# Side chains at the interface of a minibinder and an SRPBCC domain-containing protein

The target was a bacterial SRPBCC domain-containing protein, or possibly one domain of it.

Target sequence: MEMTTDTHQVLSEVGRFRIDYEVFINAPVERTFRALVEEPHLYWTHTWSENPHSIILEPRIGGRFFEQFDESGNGVLYGTVEMILPPYRLRYSGNVGMLKAVHFIFDLELEEKDGGTLLREVTLAAGDVSQKMIANMLAGSAEVYEGKLKALLEGGQA

Starting minibinder sequence: MDEFEKDLLALGRALKKFMEEDPAEGEEEIEKFLEKYGIDADDDFLKFYELAQRGLRIVREEE

Folding the sequences together gives this model.
């Protein structure tokens, strides 16, 4: 006897959240934006690989933000650029390599302030989300922007 | 090597297999690690990335 279930048709609520993050970087806005889009390999640490072959953001509409594991071309797509207005605005969206059905929009805005840059990131998420994910996303933004990008731009490769 | 370090080595080997050879077989071994230690790779991705990178480092240093 063949048994068929309809467990494949489960409806559940879609969660969503918003995170507002900001950091001041004592570097000119043009240099900050250039590092942000041309040098992700120097500040992005949230990678599947220990030593990725490349971490690249393609600074154009429809450009990819991705990690390549090795020369084979295998890798993870973090997202796709939806808006880019140098040196002030970068918006990209995707799932940042997560395996769950969740979608993120990362909207970064850079403002000239006191000879440096105020970097603001608004993160919008929808899908299979949790409170732990929110905490991890906020900690992740602080790690890469305040911990790495700021250090890169203020002290060189310190 | 204690049990956790052996498990990290196994995780590193599984990740290398996942990335370079046989994704299905690699993923199966990754899931065993995650289940044993109660880790959700997405919700707790900072912890997962830390452990994954440690495991891969152990594999590299074994060479």
């Amino acid at each position: 006897m063949e048994m068929t279930t309809d467990t494949h048709q489960v409806l559940s609520e879609v969660g969503r959240f918003r995170i507002d993050y900001e950091v001041f970087i004592n570097a000119p806005v043009e240099r900050t934006f250039r590092a942000l889009v041309e040098e992700p390999h120097l500040y992005w640490t949230h990678t599947w690989s220990e030593n990725p072959h490349s971490i690249i953001l393609e600074p154009r509409i429809g450009g990819r933000f991705f990690e390549q594991f090795d020369e084979s071309g295998n890798g993870v797509l973090y997202g796709t650029v939806e808006m880019i207005l140098p040196p002030y605005r970068l918006r990209y969206s995707g799932n940042v390599g997560m395996l769950k059905a969740v979608h993120f929009i990362f909207d970064l805005e850079l403002e000239e302030k006191d000879g440096g840059t105020l970097l603001r990131e608004v993160t919008l998420a929808a899908g299979d989300v949790s409170q732990k994910m929110i905490a991890n996303m906020l900690a992740g933004s602080a790690e890469v922007y305040e911990g790495k990008l700021k250090a890169l731009l203020e002290g060189g490769q310190a | 090597m204690d049990e956790f370090e052996k498990d990290l080595l196994a995780l590193g080997r599984a990740l290398k297999k996942f990335m370079e050879e046989d994704p299905a077989e690699g993923e199966e071994e990754i899931e065993k690690f995650l289940e044993k230690y109660g880790i959700d790779a997405d919700d707790d991705f900072l912890k997962f990335y830390e452990l994954a990178q440690r495991g891969l480092r152990i594999v590299r240093e074994e060479e």

Every structure and outcome here reflects how a prediction model saw the interface, and none was measured in a laboratory.

## Helix 3 and its neighbours

The first variant changed the binder's Y to N at position 49, for a loss in predicted affinity against the starting design, which served as the baseline. Y49, in helix 3, had rested against the target's H46 and T47. With N there, the binder could not be placed reliably. A short amide probably could not cover the surface that the aromatic ring had occupied.

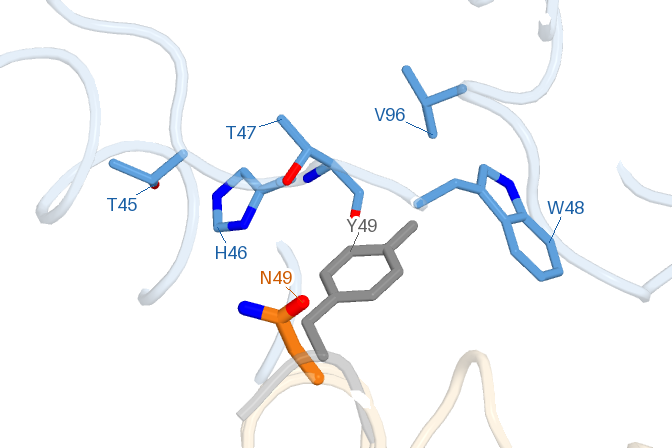
Y to N at binder position 49, with the old side chain gray, the new one orange, and target residues including H46, T47 and W48 blue. Throughout, dashed lines are the polar contacts of just the one model drawn; some don't hold up in repeat predictions, and the text doesn't count them.

The variant with L to M at position 46 was expected to bind less avidly than the baseline. The binder's L46 had nestled against target H46, N136 and A139, with a hydrogen bond from its backbone to N136. The variant had no dependable binding arrangement. Since both residues are hydrophobic, the branched shape of L may have mattered.

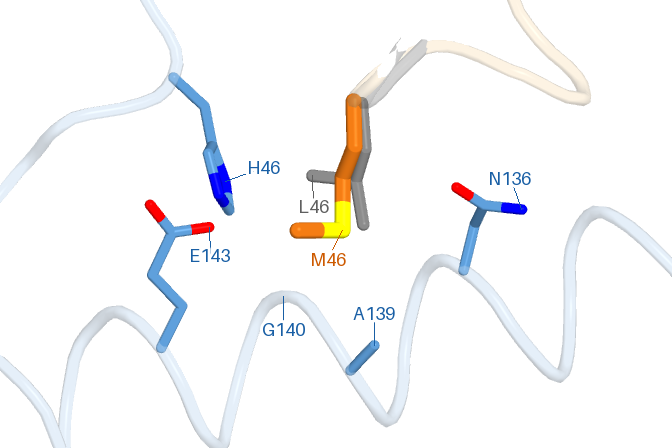
L to M at position 46, near target H46, N136 and A139.

Versus the baseline, L to Q at position 56 was predicted to bind far better. The binder's L56 had simply leaned on target S49. Q56 lay against both S49 and E50 and hydrogen-bonded to the target backbone at W48 and E50, while binder Q53 gained a bond to the backbone of target T45. Loops often leave backbone groups available for hydrogen bonding, and the amide probably satisfied groups that a hydrocarbon could not. This variant became the baseline.

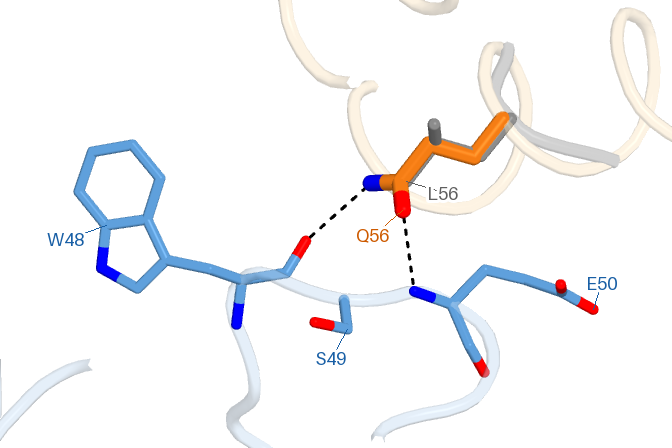
L to Q at position 56, beside target W48, S49 and E50.

Changing F to Y at position 45 looked like a wash in the prediction. Y kept the binder ring's contacts with target M98, N136 and M137, reached H46, and hydrogen-bonded to the backbone of N136. Elsewhere, binder D43 met target K132, but binder M19 lost its backbone bond to target N74. The added contacts brought no net benefit, and F45 was retained.

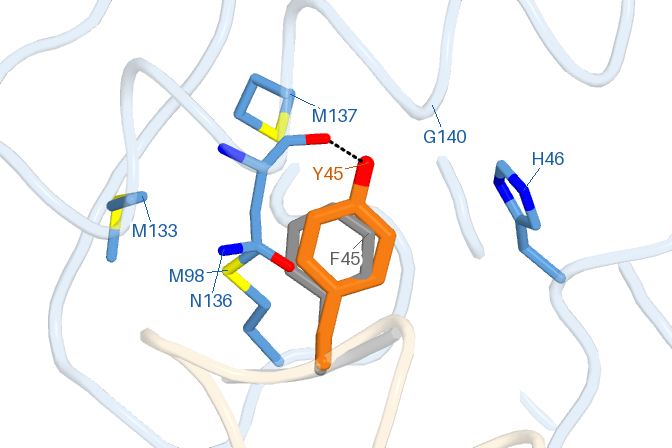
F to Y at position 45, among target H46, M98, N136 and M137.

With M to A at position 19 and Q to L at position 53, the binder's modelled grip was far weaker. M19, in helix 1, had touched target W48, S49 and F69, while binder Q53 had hydrogen-bonded to target T45 and T47. The variant could not be positioned with confidence. One substitution removed hydrophobic bulk and the other a polar group, so either or both could have been responsible.

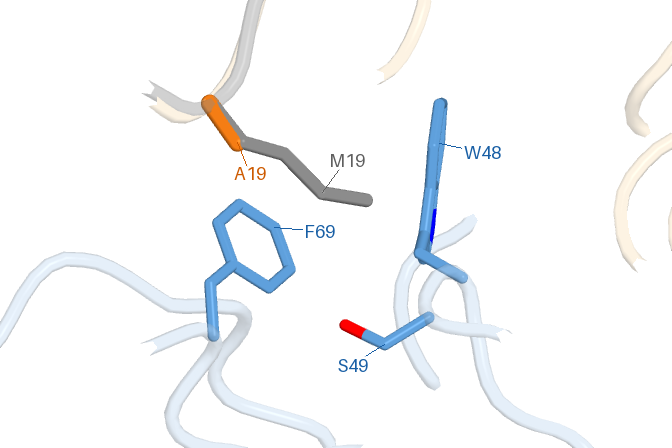
M to A at position 19, with the variant overlaid on the earlier design's pose near target W48, S49 and F69.

Substituting L to K at position 46 gave a large loss in predicted affinity. K46 formed a salt bridge with target E143 and still touched A139, but gave up H46, G140 and N136, including the backbone hydrogen bond. Binder D44 also gained a salt bridge to target K132, and binder F45 reached target H46. Exposed charge pairs compete with water, and these apparently could not repay the loss of a snug fit.

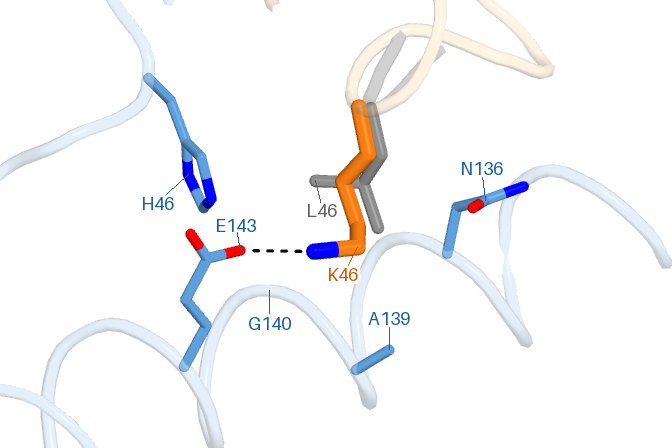
L to K at position 46, with target H46, N136, A139 and E143.

## The binder loop before helix 3

The variant with D to F at position 43 was expected to bind far less avidly than the baseline. The binder's D43 had made a salt bridge with target K100 and a hydrogen bond to S130, and its backbone had bonded to N136. No trustworthy placement emerged with F. A nonpolar ring offers neither the charge nor the oxygen atoms that this patch seemed to favor.

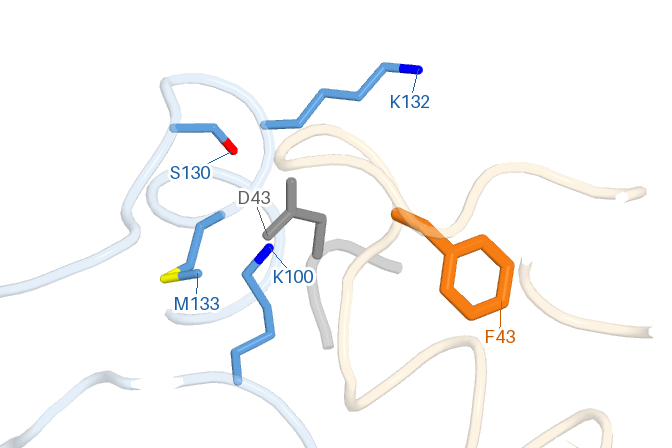
D to F at position 43, near target K100, S130 and K132.

Compared with the baseline, D to N at position 42 together with D to E at position 44 bound far worse in the model. Binder N42 still lay along target M98, L99 and K100 and bonded to the backbone of L99, but lost the matching bond to K100. Binder E44 only grazed target K132 and N136, whereas D44 had sat against K132. Both substitutions were conservative, and this variant alone could not apportion the loss.

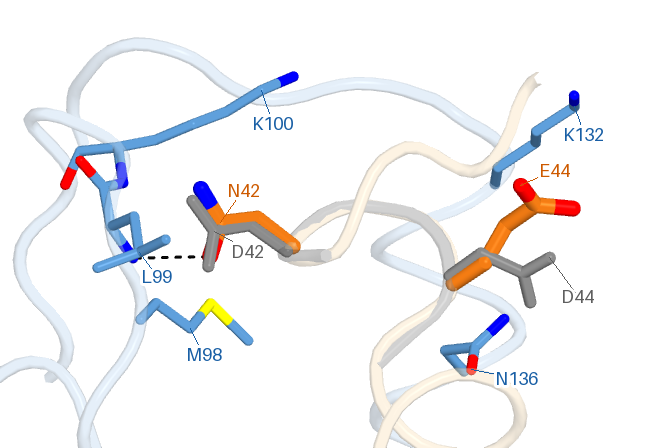
D to N at position 42 and D to E at position 44, with target L99, K100 and K132.

## Helix 3 along the target's T45 to E50 loop

Changing Q to N at position 56 looked like a large step backward in predicted binding. The binder's Q56 had reached the target backbone at W48 and E50, whereas N56 left the binding arrangement uncertain. N carries the same amide on a chain shorter by one carbon, which suggested that reach mattered here as well as polarity.

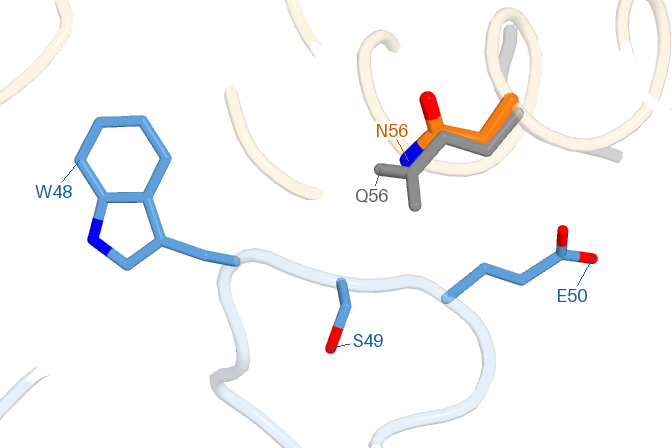
Q to N at position 56, beside target W48, S49 and E50.

With Q to I at position 53 and R to I at position 57, the binder was predicted to grip the target far less well. Its Q53 had hydrogen-bonded to target T45 and T47, and its R57 had formed a salt bridge with target E50. The side chain of I can do neither, and the model found no convincing placement. This stretch seemed to prefer polar partners, although the separate costs remained unknown.

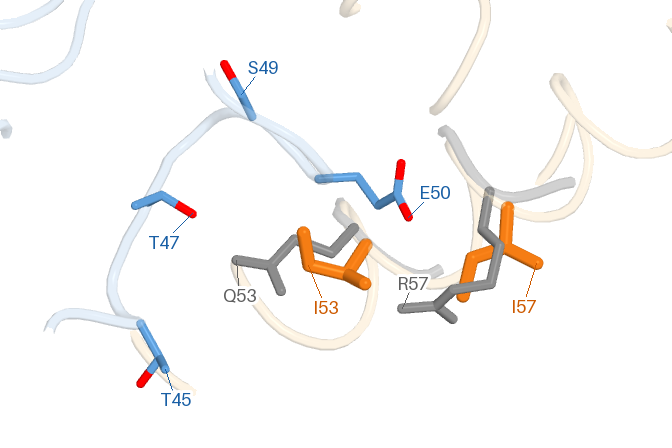
Q to I at position 53 and R to I at position 57, overlaid on the earlier design's pose near target T45, T47 and E50.

Pairing F to I at position 48 with R to M at position 57 led to a steep drop in predicted affinity. Binder F48 had rested on target W48, and binder R57 had paired with target E50. The variant's position on the target was unresolved. Losing the aromatic contact, the positive charge or both could have accounted for this.

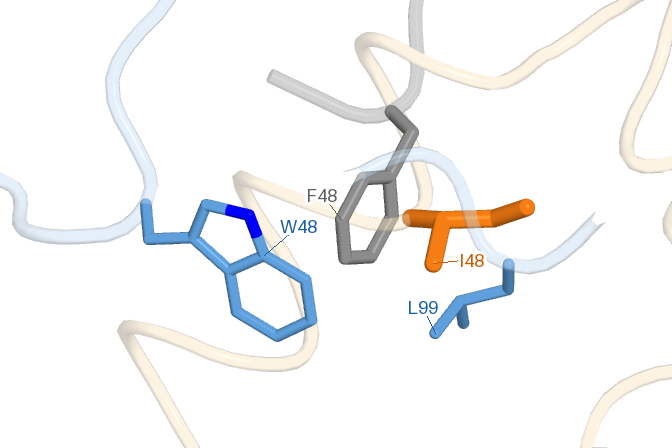
F to I at position 48, near target W48 and L99.

## The junction of the binder loop and helix 3

The variant with D to G at position 42 was expected to bind less tightly than the baseline. Binder D42 had hydrogen-bonded to the target backbone at L99 and K100, but G42 merely brushed M98, K100 and M133. The backbone bonds from binder M19 and L46 also disappeared. Binder A41 now touched target L99, and binder D44 formed a salt bridge with target K132, apparently too little to replace the missing side chain.

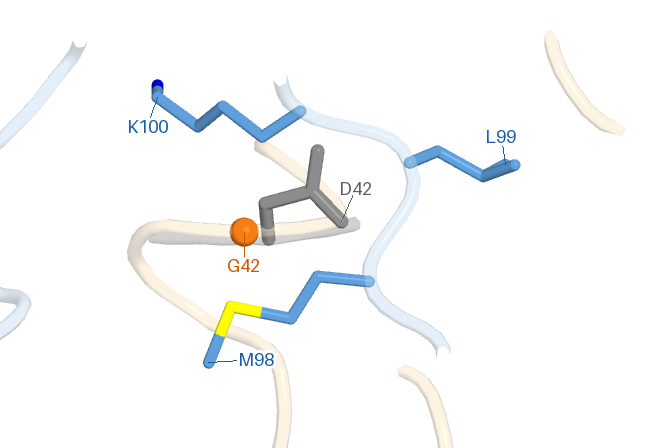
D to G at position 42, beside target M98, L99 and K100.

Versus the baseline, D to N at position 42 on its own was computed to bind worse. N42 kept the bonds to the target backbone at L99 and K100, but binder D43 lost its salt bridge to K100, and binder M19 and L46 lost their backbone bonds. New contacts from neighbouring residues to target L99 and K132 did not compensate. The negative charge may have helped seat the loop near target K100. The loss was smaller than when E44 accompanied N42, implying that E44 had added to the harm.

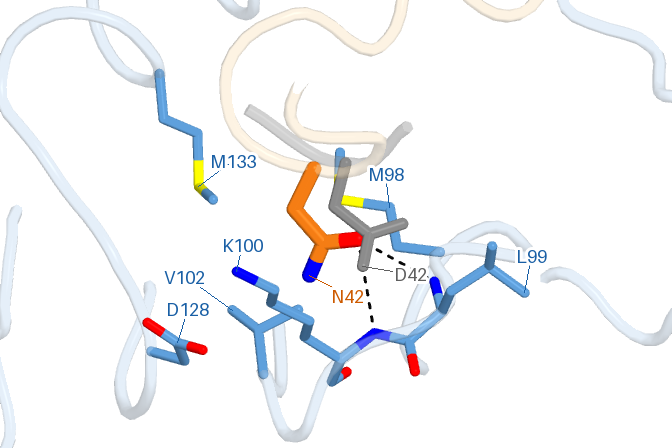
D to N at position 42, with target M98, L99, K100 and M133.

In the prediction, D to Q at position 44 looked like a step backward. Binder D44 had lain against target K132, whereas Q44 only skimmed K132 and N136. E had behaved similarly despite keeping the charge, so the shorter side chain of D probably fitted this spot better.

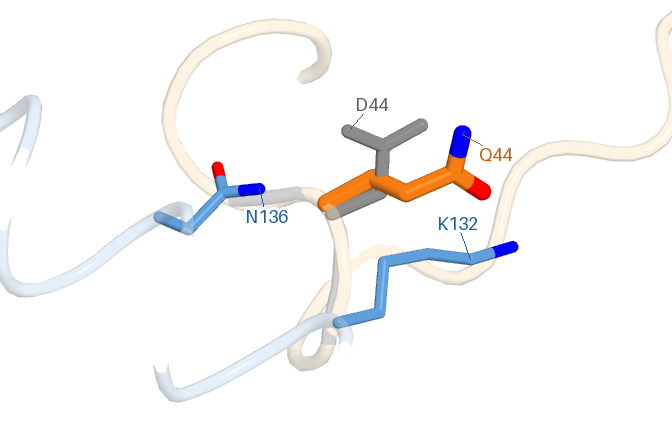
D to Q at position 44, near target K132 and N136.

With L to F at position 46, the binder's computed grip was much poorer. F46 still touched target H46, N136 and G140, but lost A139 and the backbone bond to N136. Binder D43 and D44 gained interactions with target K132, to no avail. Taken with M and K, this suggested a site that suited the particular size and shape of L.

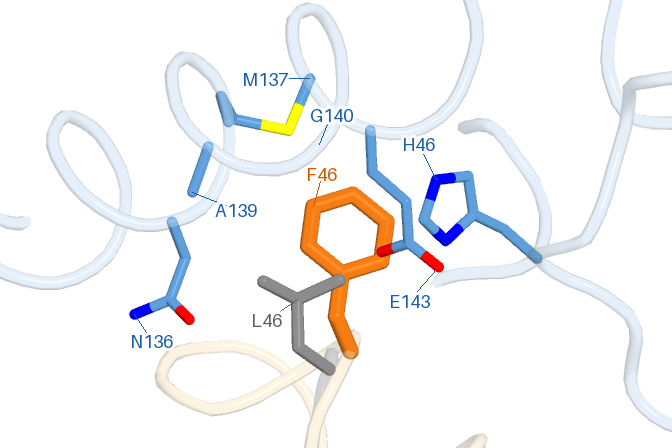
L to F at position 46, among target H46, N136, A139 and G140.

## The helix 3 face and its surroundings

Combining Y to F at position 49 with Q to H at position 53 produced a gain in predicted affinity. Binder F49 kept its contacts with target H46 and T47 and added W48. Binder H53 preserved the hydrogen bonding to target T47 and the contact with E50, while bonding to the backbone of S49 in place of T45.

Nearby, binder F45 gained contact with target H46 and a backbone bond to N136, and binder D43 met target K132. Unlike earlier substitutions at these positions, the pair kept a ring at 49 and hydrogen bonding at 53, which plausibly explained the difference. Neither could be credited alone, and both were carried into the new baseline alongside Q56.

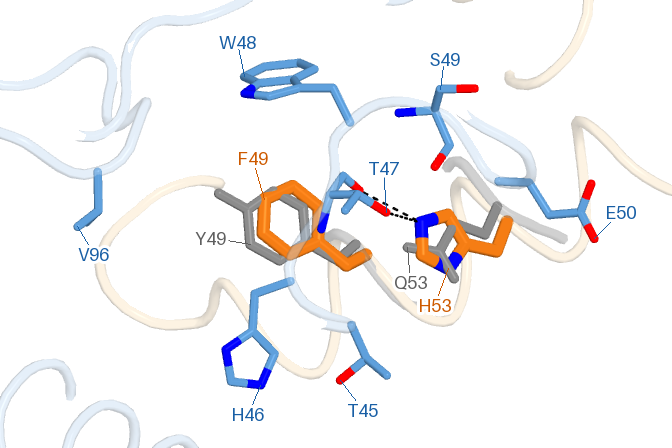
Y to F at position 49 and Q to H at position 53, along target T45 to E50.

The variant with F to L at position 4 and E to V at position 62 was expected to bind about as avidly as the baseline. Neither binder position engaged the target consistently, before or after. Binder L46 lost its contact with target H46 at no evident cost. The substitutions were not kept.

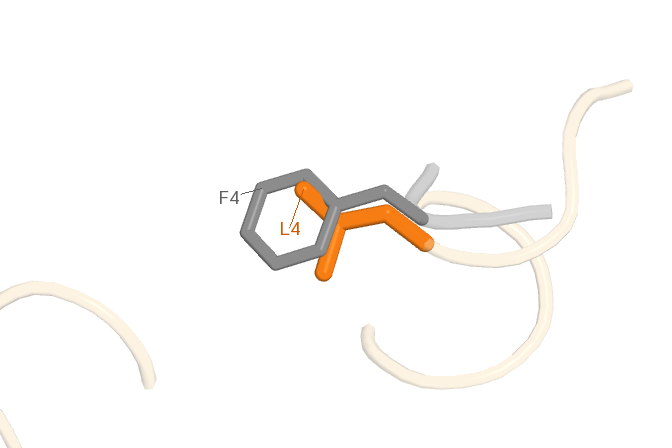
F to L at position 4, with no target residue near enough to be drawn.

Against the baseline, D to N at position 42 with L to F at position 46 was predicted to bind far worse. Binder N42 kept its bonds to the target backbone but traded packing against L99 for M133. Binder F46 gained target G140 and lost N136 altogether. The salt bridge from binder D43 to target K100 vanished, as did the links from binder M19 to target N74 and from binder F45 to target H46. Each substitution had been unfavorable alone, so both probably contributed.

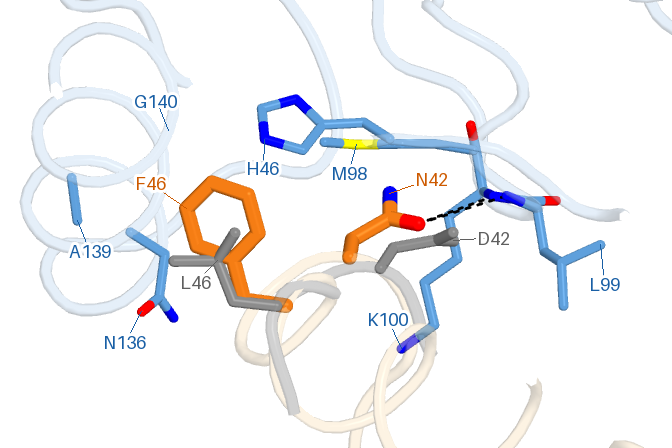
D to N at position 42 and L to F at position 46, with target H46, L99, K100 and N136.

Changing V to A at position 59 looked like a draw in modelled binding. Although this position lay in the binder's helix 3, neither side chain made lasting contact with the target, which fitted the neutral result. The baseline kept V59.

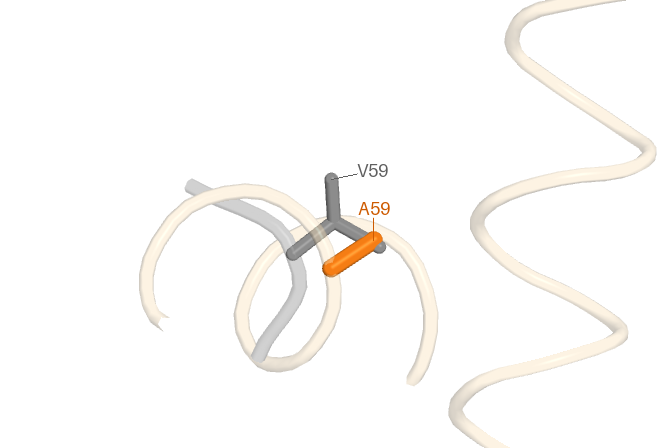
V to A at position 59, with no target residue close enough to show.

## The interface as a whole

The best design carried Y to F at position 49, Q to H at position 53 and L to Q at position 56. It was predicted to bind far better than the starting design, and its interface was modelled with confidence.

Final minibinder sequence: MDEFEKDLLALGRALKKFMEEDPAEGEEEIEKFLEKYGIDADDDFLKFFELAHRGQRIVREEE

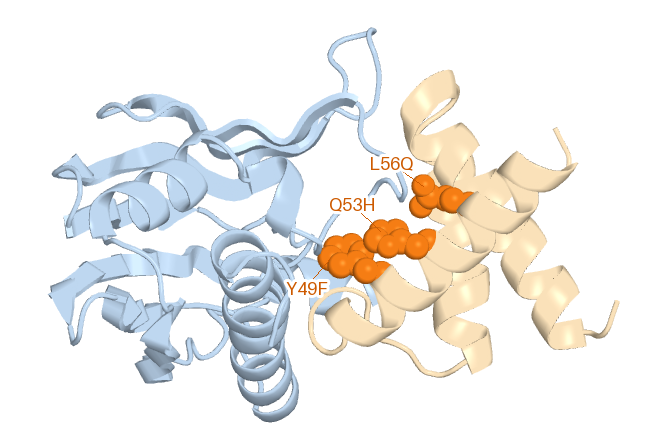
The whole final complex, with the target pale blue, the binder pale orange, and side chains that differ from the start as orange spheres.

Along the target's T45 to E50 loop, the predictions favored polar side chains long enough to reach the backbone. Q at binder position 56 was the clearest case, supported by a hydrogen-bonding residue at 53 and by R57 and R60 pairing with target E50. Around target W48 they favored a hydrophobic cluster of binder L15, F18, M19 and F48, with an aromatic ring at 49. Of these binder residues, L15, F18 and R60 were never varied, and positions 19, 48, 53 and 57 changed only in pairs.

Across the rest of the site, the predictions favored short acidic side chains at binder positions 42 to 44, facing target L99, K100, S130 and K132. They accepted either F or Y at binder position 45, against target M98 and M137, and preferred L at 46, against target N136 and A139.

The changes to avoid, by these predictions, were a short amide at binder position 49 or 56, paired substitutions that made 53 or 57 nonpolar, and replacing the loop's D residues or L46, even when a new salt bridge appeared. Substitutions away from the interface, at 4, 59 and 62, left predicted binding about where it was.